Nanobody variants against the sulfurtransferase TusA

The target is the bacterial sulfurtransferase TusA: MRTVDARGLSCPEPVILTKKALEAGESMYQILVDNPTAKENVTRFATHQGYKVSYKEESEDYILTLKK

The starting nanobody, numbered sequentially rather than by an antibody scheme, is: QVQLQESGGGLVQPGSSLRLSCAASGFTFDKYIMHWVRQAPGKGPEWVSIITSGGGLINYATSVKGRFSISRDNPSKTLYLQMNSLRPEDSAVYYCARGKRGGKFFEDRISYDYRGQGTQVTVSS

This is the structural model for those sequences.
Amino acid sequence: MRTVDARGLSCPEPVILTKKALEAGESMYQILVDNPTAKENVTRFATHQGYKVSYKEESEDYILTLKK
Amino acid sequence: QVQLQESGGGLVQPGSSLRLSCAASGFTFDKYIMHWVRQAPGKGPEWVSIITSGGGLINYATSVKGRFSISRDNPSKTLYLQMNSLRPEDSAVYYCARGKRGGKFFEDRISYDYRGQGTQVTVSS
Repeated sequence: MRTVDARGLSCPEPVILTKKALEAGESMYQILVDNPTAKENVTRFATHQGYKVSYKEESEDYILTLKK
Repeated sequence: QVQLQESGGGLVQPGSSLRLSCAASGFTFDKYIMHWVRQAPGKGPEWVSIITSGGGLINYATSVKGRFSISRDNPSKTLYLQMNSLRPEDSAVYYCARGKRGGKFFEDRISYDYRGQGTQVTVSS
């Protein structure tokens, strides 16, 4: 499982970084983002790539879990 | 001023356990991701573990997964690393490091803006 920290990045960087991480071809990732727009955009992208996405909030951050 | 002070290292035999501590001051500890990083003589820094501000995400380097456990106590501003089943290959200076926003953590690389002075762990064969 790989972890990506995309907090503090503005659109479109969180999706770009997630896309780059997914090139590793692993079945599970965790992605950190710090705003609702990034959470929604990364979720939509990862879902389109075939991952099931869940999230939880921690303070003002979102921890997304991507599973195939 | 940001300060991170590691302690708990020592000289131990293979198979032993050690618990490292990192006392943090000068910043809002509970707002930051924290890492453990280690550096053996003649090698570059190696990321060991990450824990988010509330502990909701924890991950480890493959080389230590199943043997090491990261934790934090936000009220006391302290980060911990429990190291079990120590091997000679774990010998290194261990640093706690404060995670940097916007620095991108990807694969086994980390982004941090401060680290402590380190604590030496030596596992003799």

All structures and binding effects described here come from computation, not from measurement.

The first candidate carries G102V, in the nanobody's CDR3 loop, and it underperforms the starting design in silico. The glycine makes a backbone-to-backbone hydrogen bond with target R7, whereas the valine variant cannot be placed reliably on TusA. Glycine allows close approach and unusual backbone angles, and a branched side chain may interfere with either. The starting design remains the parent, the best design so far, on which the next candidate is built.

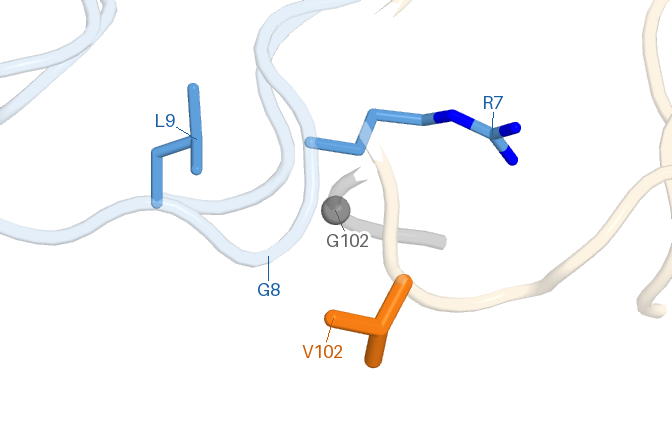
G102V beside target R7, G8 and L9, with the old side chain in gray, the new one in orange and target residues in blue. The close-ups each come from a single predicted structure, whose polar contacts are dashed; the text goes by what most predictions agree on, which may be fewer bonds.

F105V, also in CDR3, underperforms the parent in silico. The phenylalanine rests against target T3, and with valine the model settles on no dependable complex. The shorter side chain probably cannot cover the surface that the ring does.

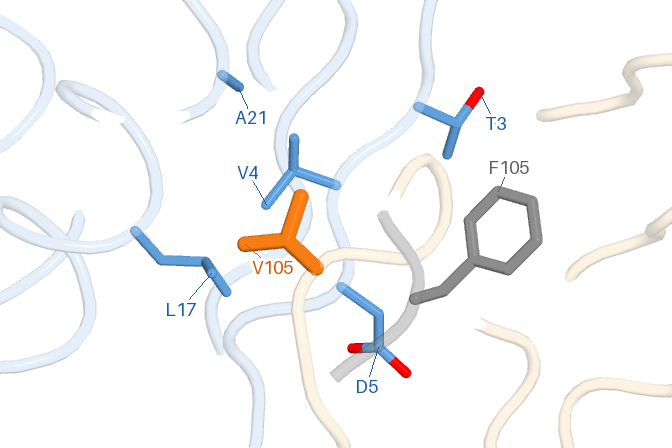
F105V laid onto the parent's pose, near target T3, V4 and D5.

With G54K, in CDR2, the candidate outperforms the parent in silico. Position 54 keeps its backbone hydrogen bond to target E58 and now also packs against that residue, while neighboring binder S53 gains backbone and side-chain hydrogen bonds to it. Lysine's long, positively charged side chain plausibly helps the loop settle around the glutamate, although no salt bridge is modelled. G54K is carried forward in the new parent.

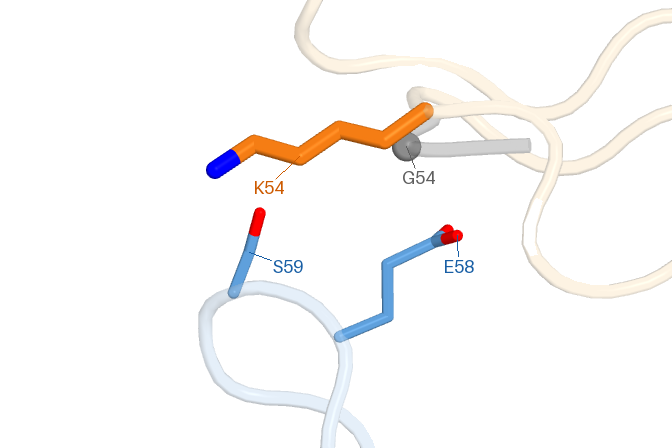
G54K beside target E58 and S59.

Next door in CDR2, S53E underperforms in silico. Both of the serine's hydrogen bonds to target E58 give way to a salt bridge with target R7, and binder T52 and K54 lose their hydrogen bonds to E58 too. New links from binder K54 to target S59 and from binder D108 to target R2 do not make up the difference. A negative charge so near E58 may unsettle the loop's hold on it.

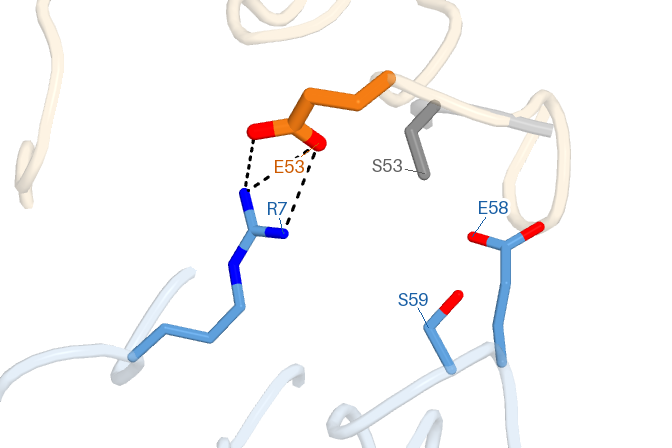
S53E with target R7, E58 and S59.

Pairing S53H in CDR2 with F106H in CDR3 gives a candidate that greatly underperforms in silico. In the parent, S53 bonds to target E58 and F106 lies against L17 and K20 on a target helix. The variant has no reliable placement. Histidine could fit poorly at 53 or be too polar for the helix patch, and this pair cannot separate the two.

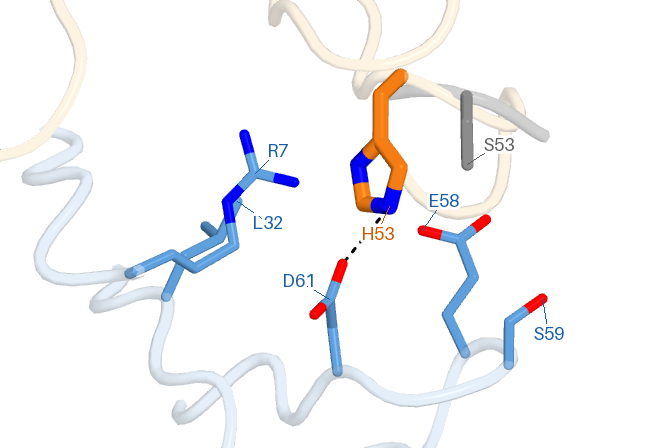
S53H among target R7, L32, E58 and D61.

The CDR2 mutation L57S underperforms the parent in silico. Leucine spans target T3, Q30, L32 and I63, all on strands. Serine still touches I63 and hydrogen-bonds to Q30, but the nanobody shifts, its CDR1 contacts rearrange, and binder S53 lets go of target E58. A small polar group seems a poor substitute for nonpolar bulk on this sheet.

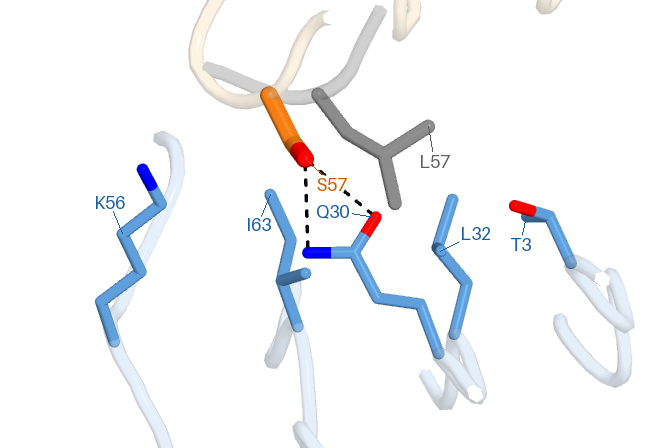
L57S with target T3, Q30, L32 and I63.

R101E and R109K, both in CDR3, together underperform by a wide margin in silico. Binder R101 packs against target R7 and G8 and forms salt bridges with target D34 and D61, despite the like charge of R7 nearby. Binder R109 has no lasting contact. No trustworthy complex emerges for the variant. Repulsion between the new glutamate and the two aspartates is the likely cause, though neither mutation is tested alone.

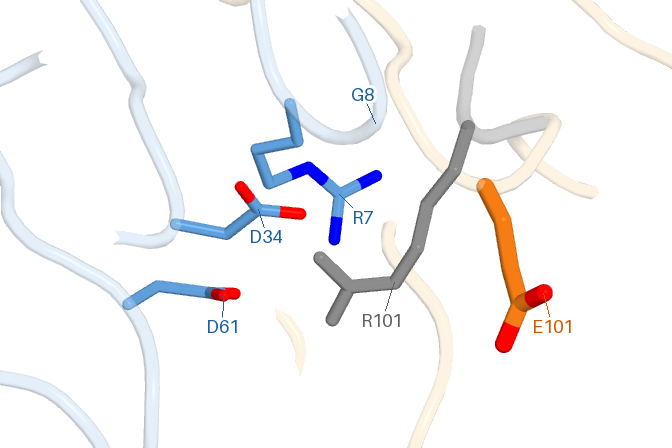
R101E laid onto the parent's pose, with target R7, G8, D34 and D61.

A candidate combining G102K and I110T in CDR3 underperforms in silico. The glycine's backbone bond to target R7 dwindles to a glancing contact, and binder R101 loses its packing on R7 and both salt bridges. Position 110 makes no steady contact either way. Taken with G102V, this suggests that a side chain at 102 disturbs the local fit of the loop.

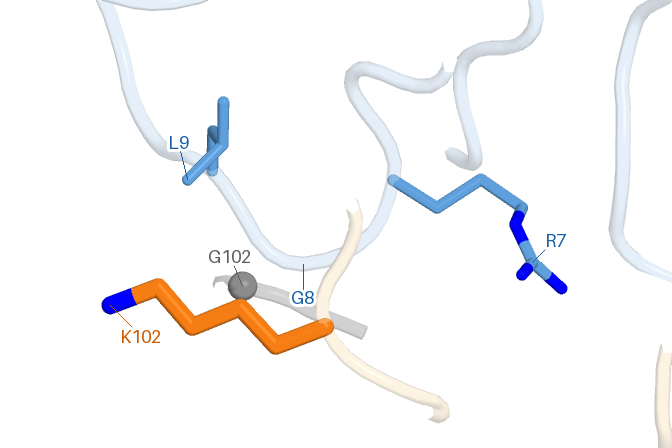
G102K beside target R7, G8 and L9.

N59Q in CDR2 with R101S in CDR3 heavily underperforms in silico. The parent's N59 hydrogen-bonds to target T3 and the backbone of target M1, while the variant's position is left uncertain. Glutamine may be too long for those bonds, and serine has neither the reach nor the charge for R101's salt bridges. Either could be responsible.

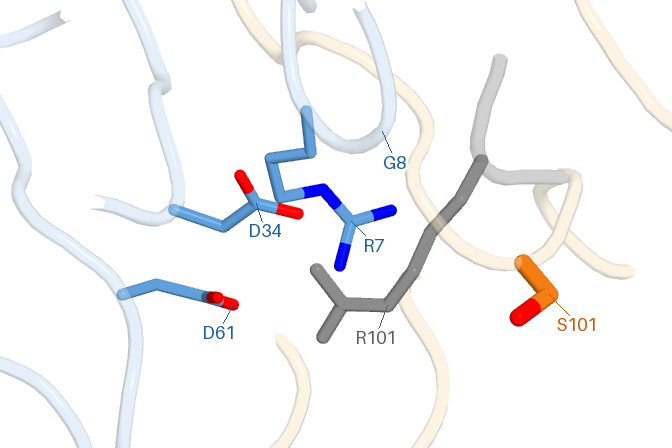
R101S overlaid on the parent's pose, near target R7, D34 and D61.

When G56R in CDR2 accompanies R101V, the candidate greatly underperforms in silico. Binder G56 uses its backbone to bond with target K56 and E58, and the variant finds no convincing arrangement. Arginine might crowd this turn or repel the target lysine, while valine cannot pair with the target aspartates.

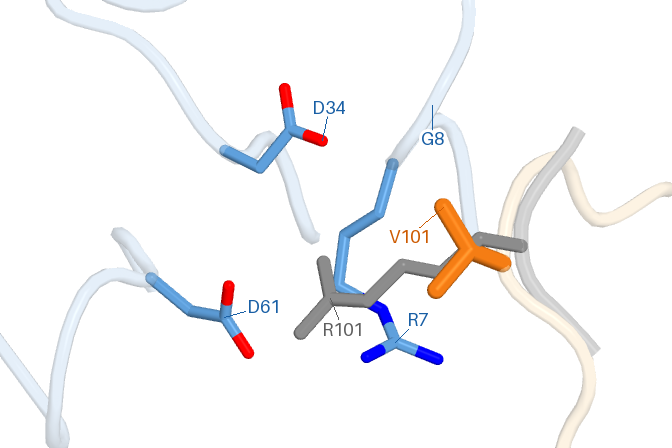
R101V with target R7, G8, D34 and D61.

K54H, in CDR2, underperforms the parent in silico. Histidine keeps both the backbone bond and the packing with target E58, so its own contacts do not explain the result. The cost may lie nearby: binder S53 trades its bonds to E58 for one to target R7, and binder I33 moves from R7 to target D5 and L32.

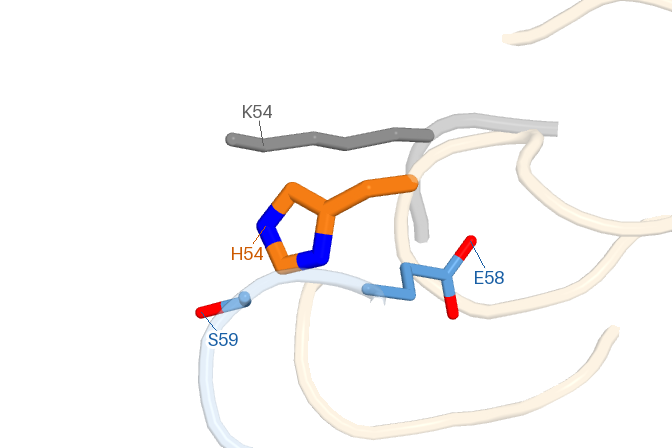
K54H beside target E58 and S59.

The CDR3 pair F106W and R109K underperforms in silico. Where phenylalanine sits against target L17 and K20, tryptophan only grazes target T3 and V4, and position 109 still has no steady partner. The nanobody shifts, breaking contacts of binder T52, S53 and L57 with target L32, E58 and T3, respectively. The larger ring may not fit against the helix, though its effect is not isolated.

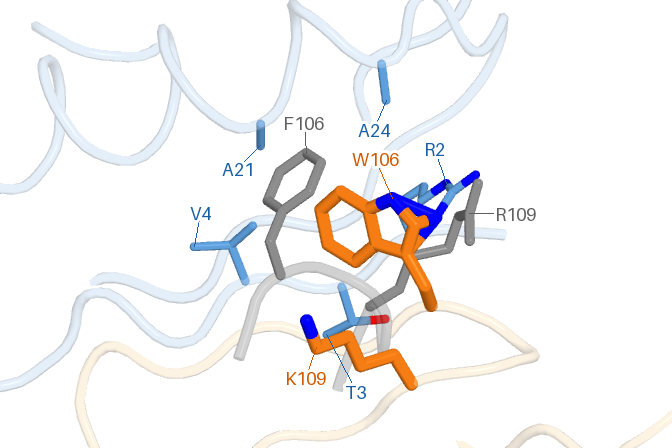
F106W and R109K, with the old binder laid onto the new pose, near target T3, V4 and A21.

With S53L in CDR2 and D108E in CDR3, the candidate outperforms the parent by a wide margin in silico. Leucine keeps the backbone bond to target E58 and gives up serine's side-chain bond, while position 108 has no steady contact before or after. These contacts do not explain the gain, and neither mutation can take the credit alone, but the serine hydroxyl appears dispensable. Both mutations join G54K in the new parent.

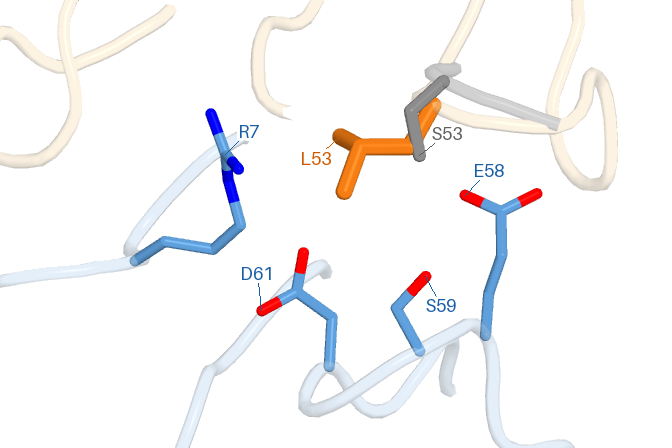
S53L with target R7, E58, S59 and D61.

I33F in CDR1 plus R101M in CDR3 greatly underperforms this parent in silico. Both original residues lean on target R7, and the variant yields no credible complex. Methionine offers length without the charge needed for salt bridges, and phenylalanine may be too bulky at 33.

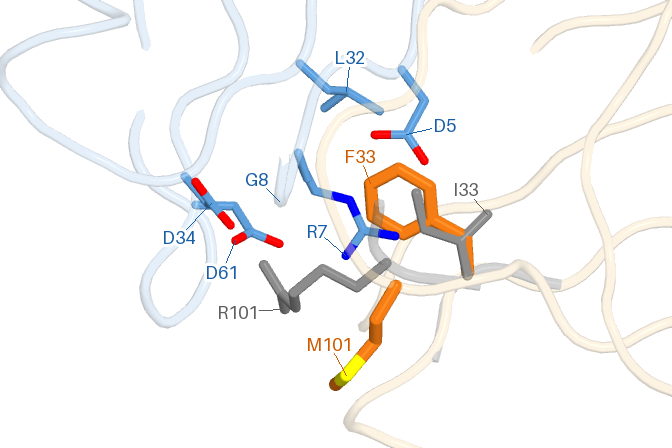
R101M and I33F laid onto the parent's pose, near target R7, L32, D34 and D61.

On its own, I33W heavily underperforms in silico. Isoleucine fits against target R7, but with tryptophan the nanobody cannot be positioned with confidence. Because this mutation comes alone, it is cleaner evidence that room at this CDR1 site is probably limited.

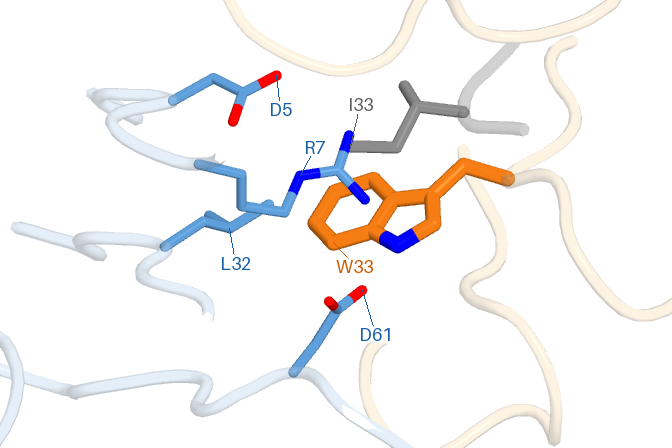
I33W among target D5, R7, L32 and D61.

The CDR3 mutation F105G underperforms by a large margin in silico. In the current parent, F105 packs against target T3 and D5 and makes a backbone-to-backbone bond with D5. Glycine keeps that bond but loses the packing, and new contacts from binder E107 and E108 to target R2, including a salt bridge, do not compensate. As with F105V, the ring itself appears to matter.

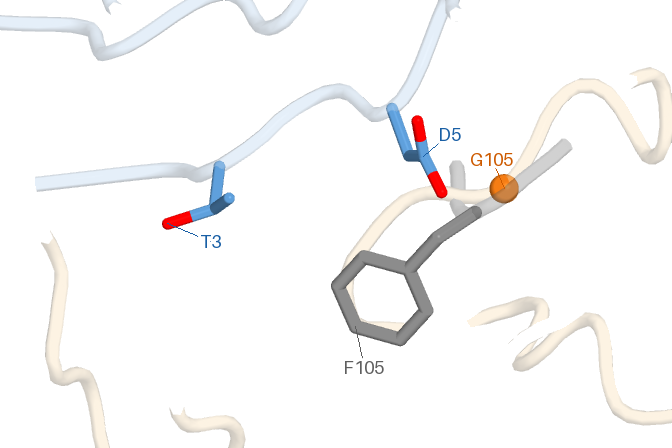
F105G beside target T3 and D5.

Together, L57I in CDR2 and R101K in CDR3 greatly underperform in silico. The parent's leucine covers the target sheet and its arginine bridges target D34 and D61, while the variant has no well-defined binding position. Conservative swaps still alter shape: isoleucine branches closer to the backbone, and lysine lacks arginine's broad, forked tip. Either difference could matter here.

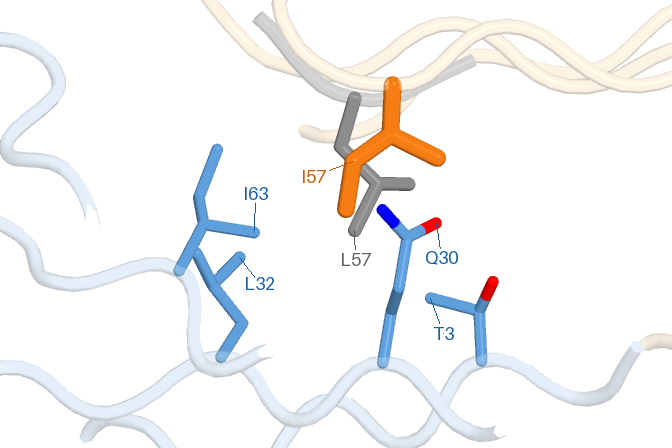
L57I with target T3, Q30, L32 and I63.

A candidate with K54Y in CDR2 and R101T in CDR3 underperforms severely in silico. It alters both the packing on target E58 and the pairing with the target aspartates, and no reliable complex results. Lost salt bridges would fit the outcome, but tyrosine's share is unknown.

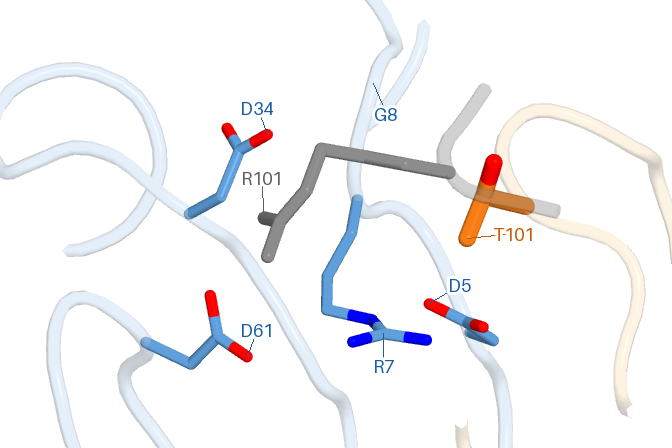
R101T near target R7, G8, D34 and D61.

G56N in CDR2 combined with F105L in CDR3 greatly underperforms in silico. The parent's G56 bonds to target K56 and E58 and its F105 covers target T3 and D5, whereas the variant's placement is unresolved. Asparagine may strain the turn, and leucine may be an inadequate stand-in for a flat ring.

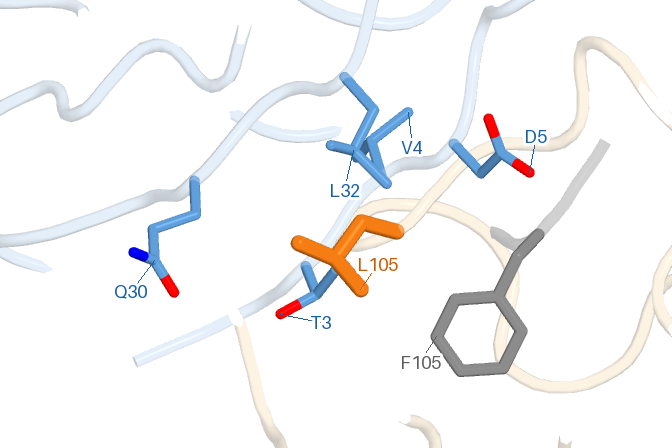
F105L laid onto the parent's pose, near target T3, D5 and L32.

The best design overall carries G54K, S53L and D108E, has a confidently predicted interface, and far outperforms the starting design in silico. Its sequence is: QVQLQESGGGLVQPGSSLRLSCAASGFTFDKYIMHWVRQAPGKGPEWVSIITLKGGLINYATSVKGRFSISRDNPSKTLYLQMNSLRPEDSAVYYCARGKRGGKFFEERISYDYRGQGTQVTVSS

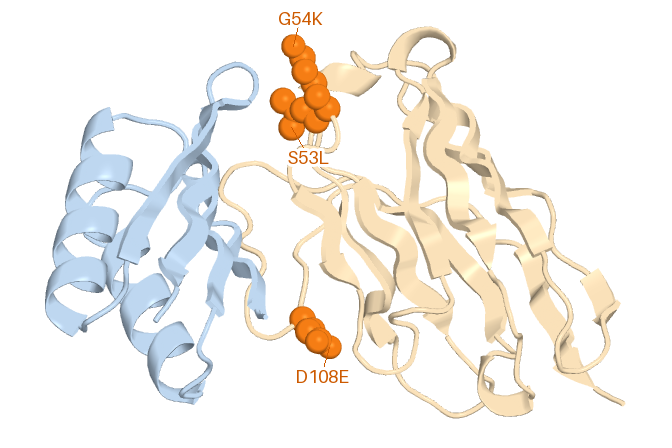
The whole final complex, with TusA in pale blue, the nanobody in pale orange and the side chains changed by G54K, S53L and D108E as orange spheres.

The predictions favor a binder whose CDR2 surrounds target E58 with hydrogen bonds from T52 and the backbone of residues 53 to 56. Lysine is preferred to glycine or histidine at 54. Leucine at 53 is favored together with glutamate at 108, while a negative charge at 53 is disfavored. Binder L57 supplies nonpolar bulk against the target sheet. Binder G56 and N59 seem worth keeping for their hydrogen bonds, although each is changed only alongside another mutation.

In CDR3, the predictions favor arginine at 101 facing target D34 and D61, with the same caveat, and glycine at 102 against the backbone of target R7. They favor phenylalanine at 105 over target T3 and D5 and, less certainly, at 106 against the target helix. In CDR1, they prefer isoleucine to a large aromatic residue at 33. Trading these fitted contacts for a new salt bridge or hydrogen bond elsewhere is best avoided, since such trades tend to weaken predicted binding.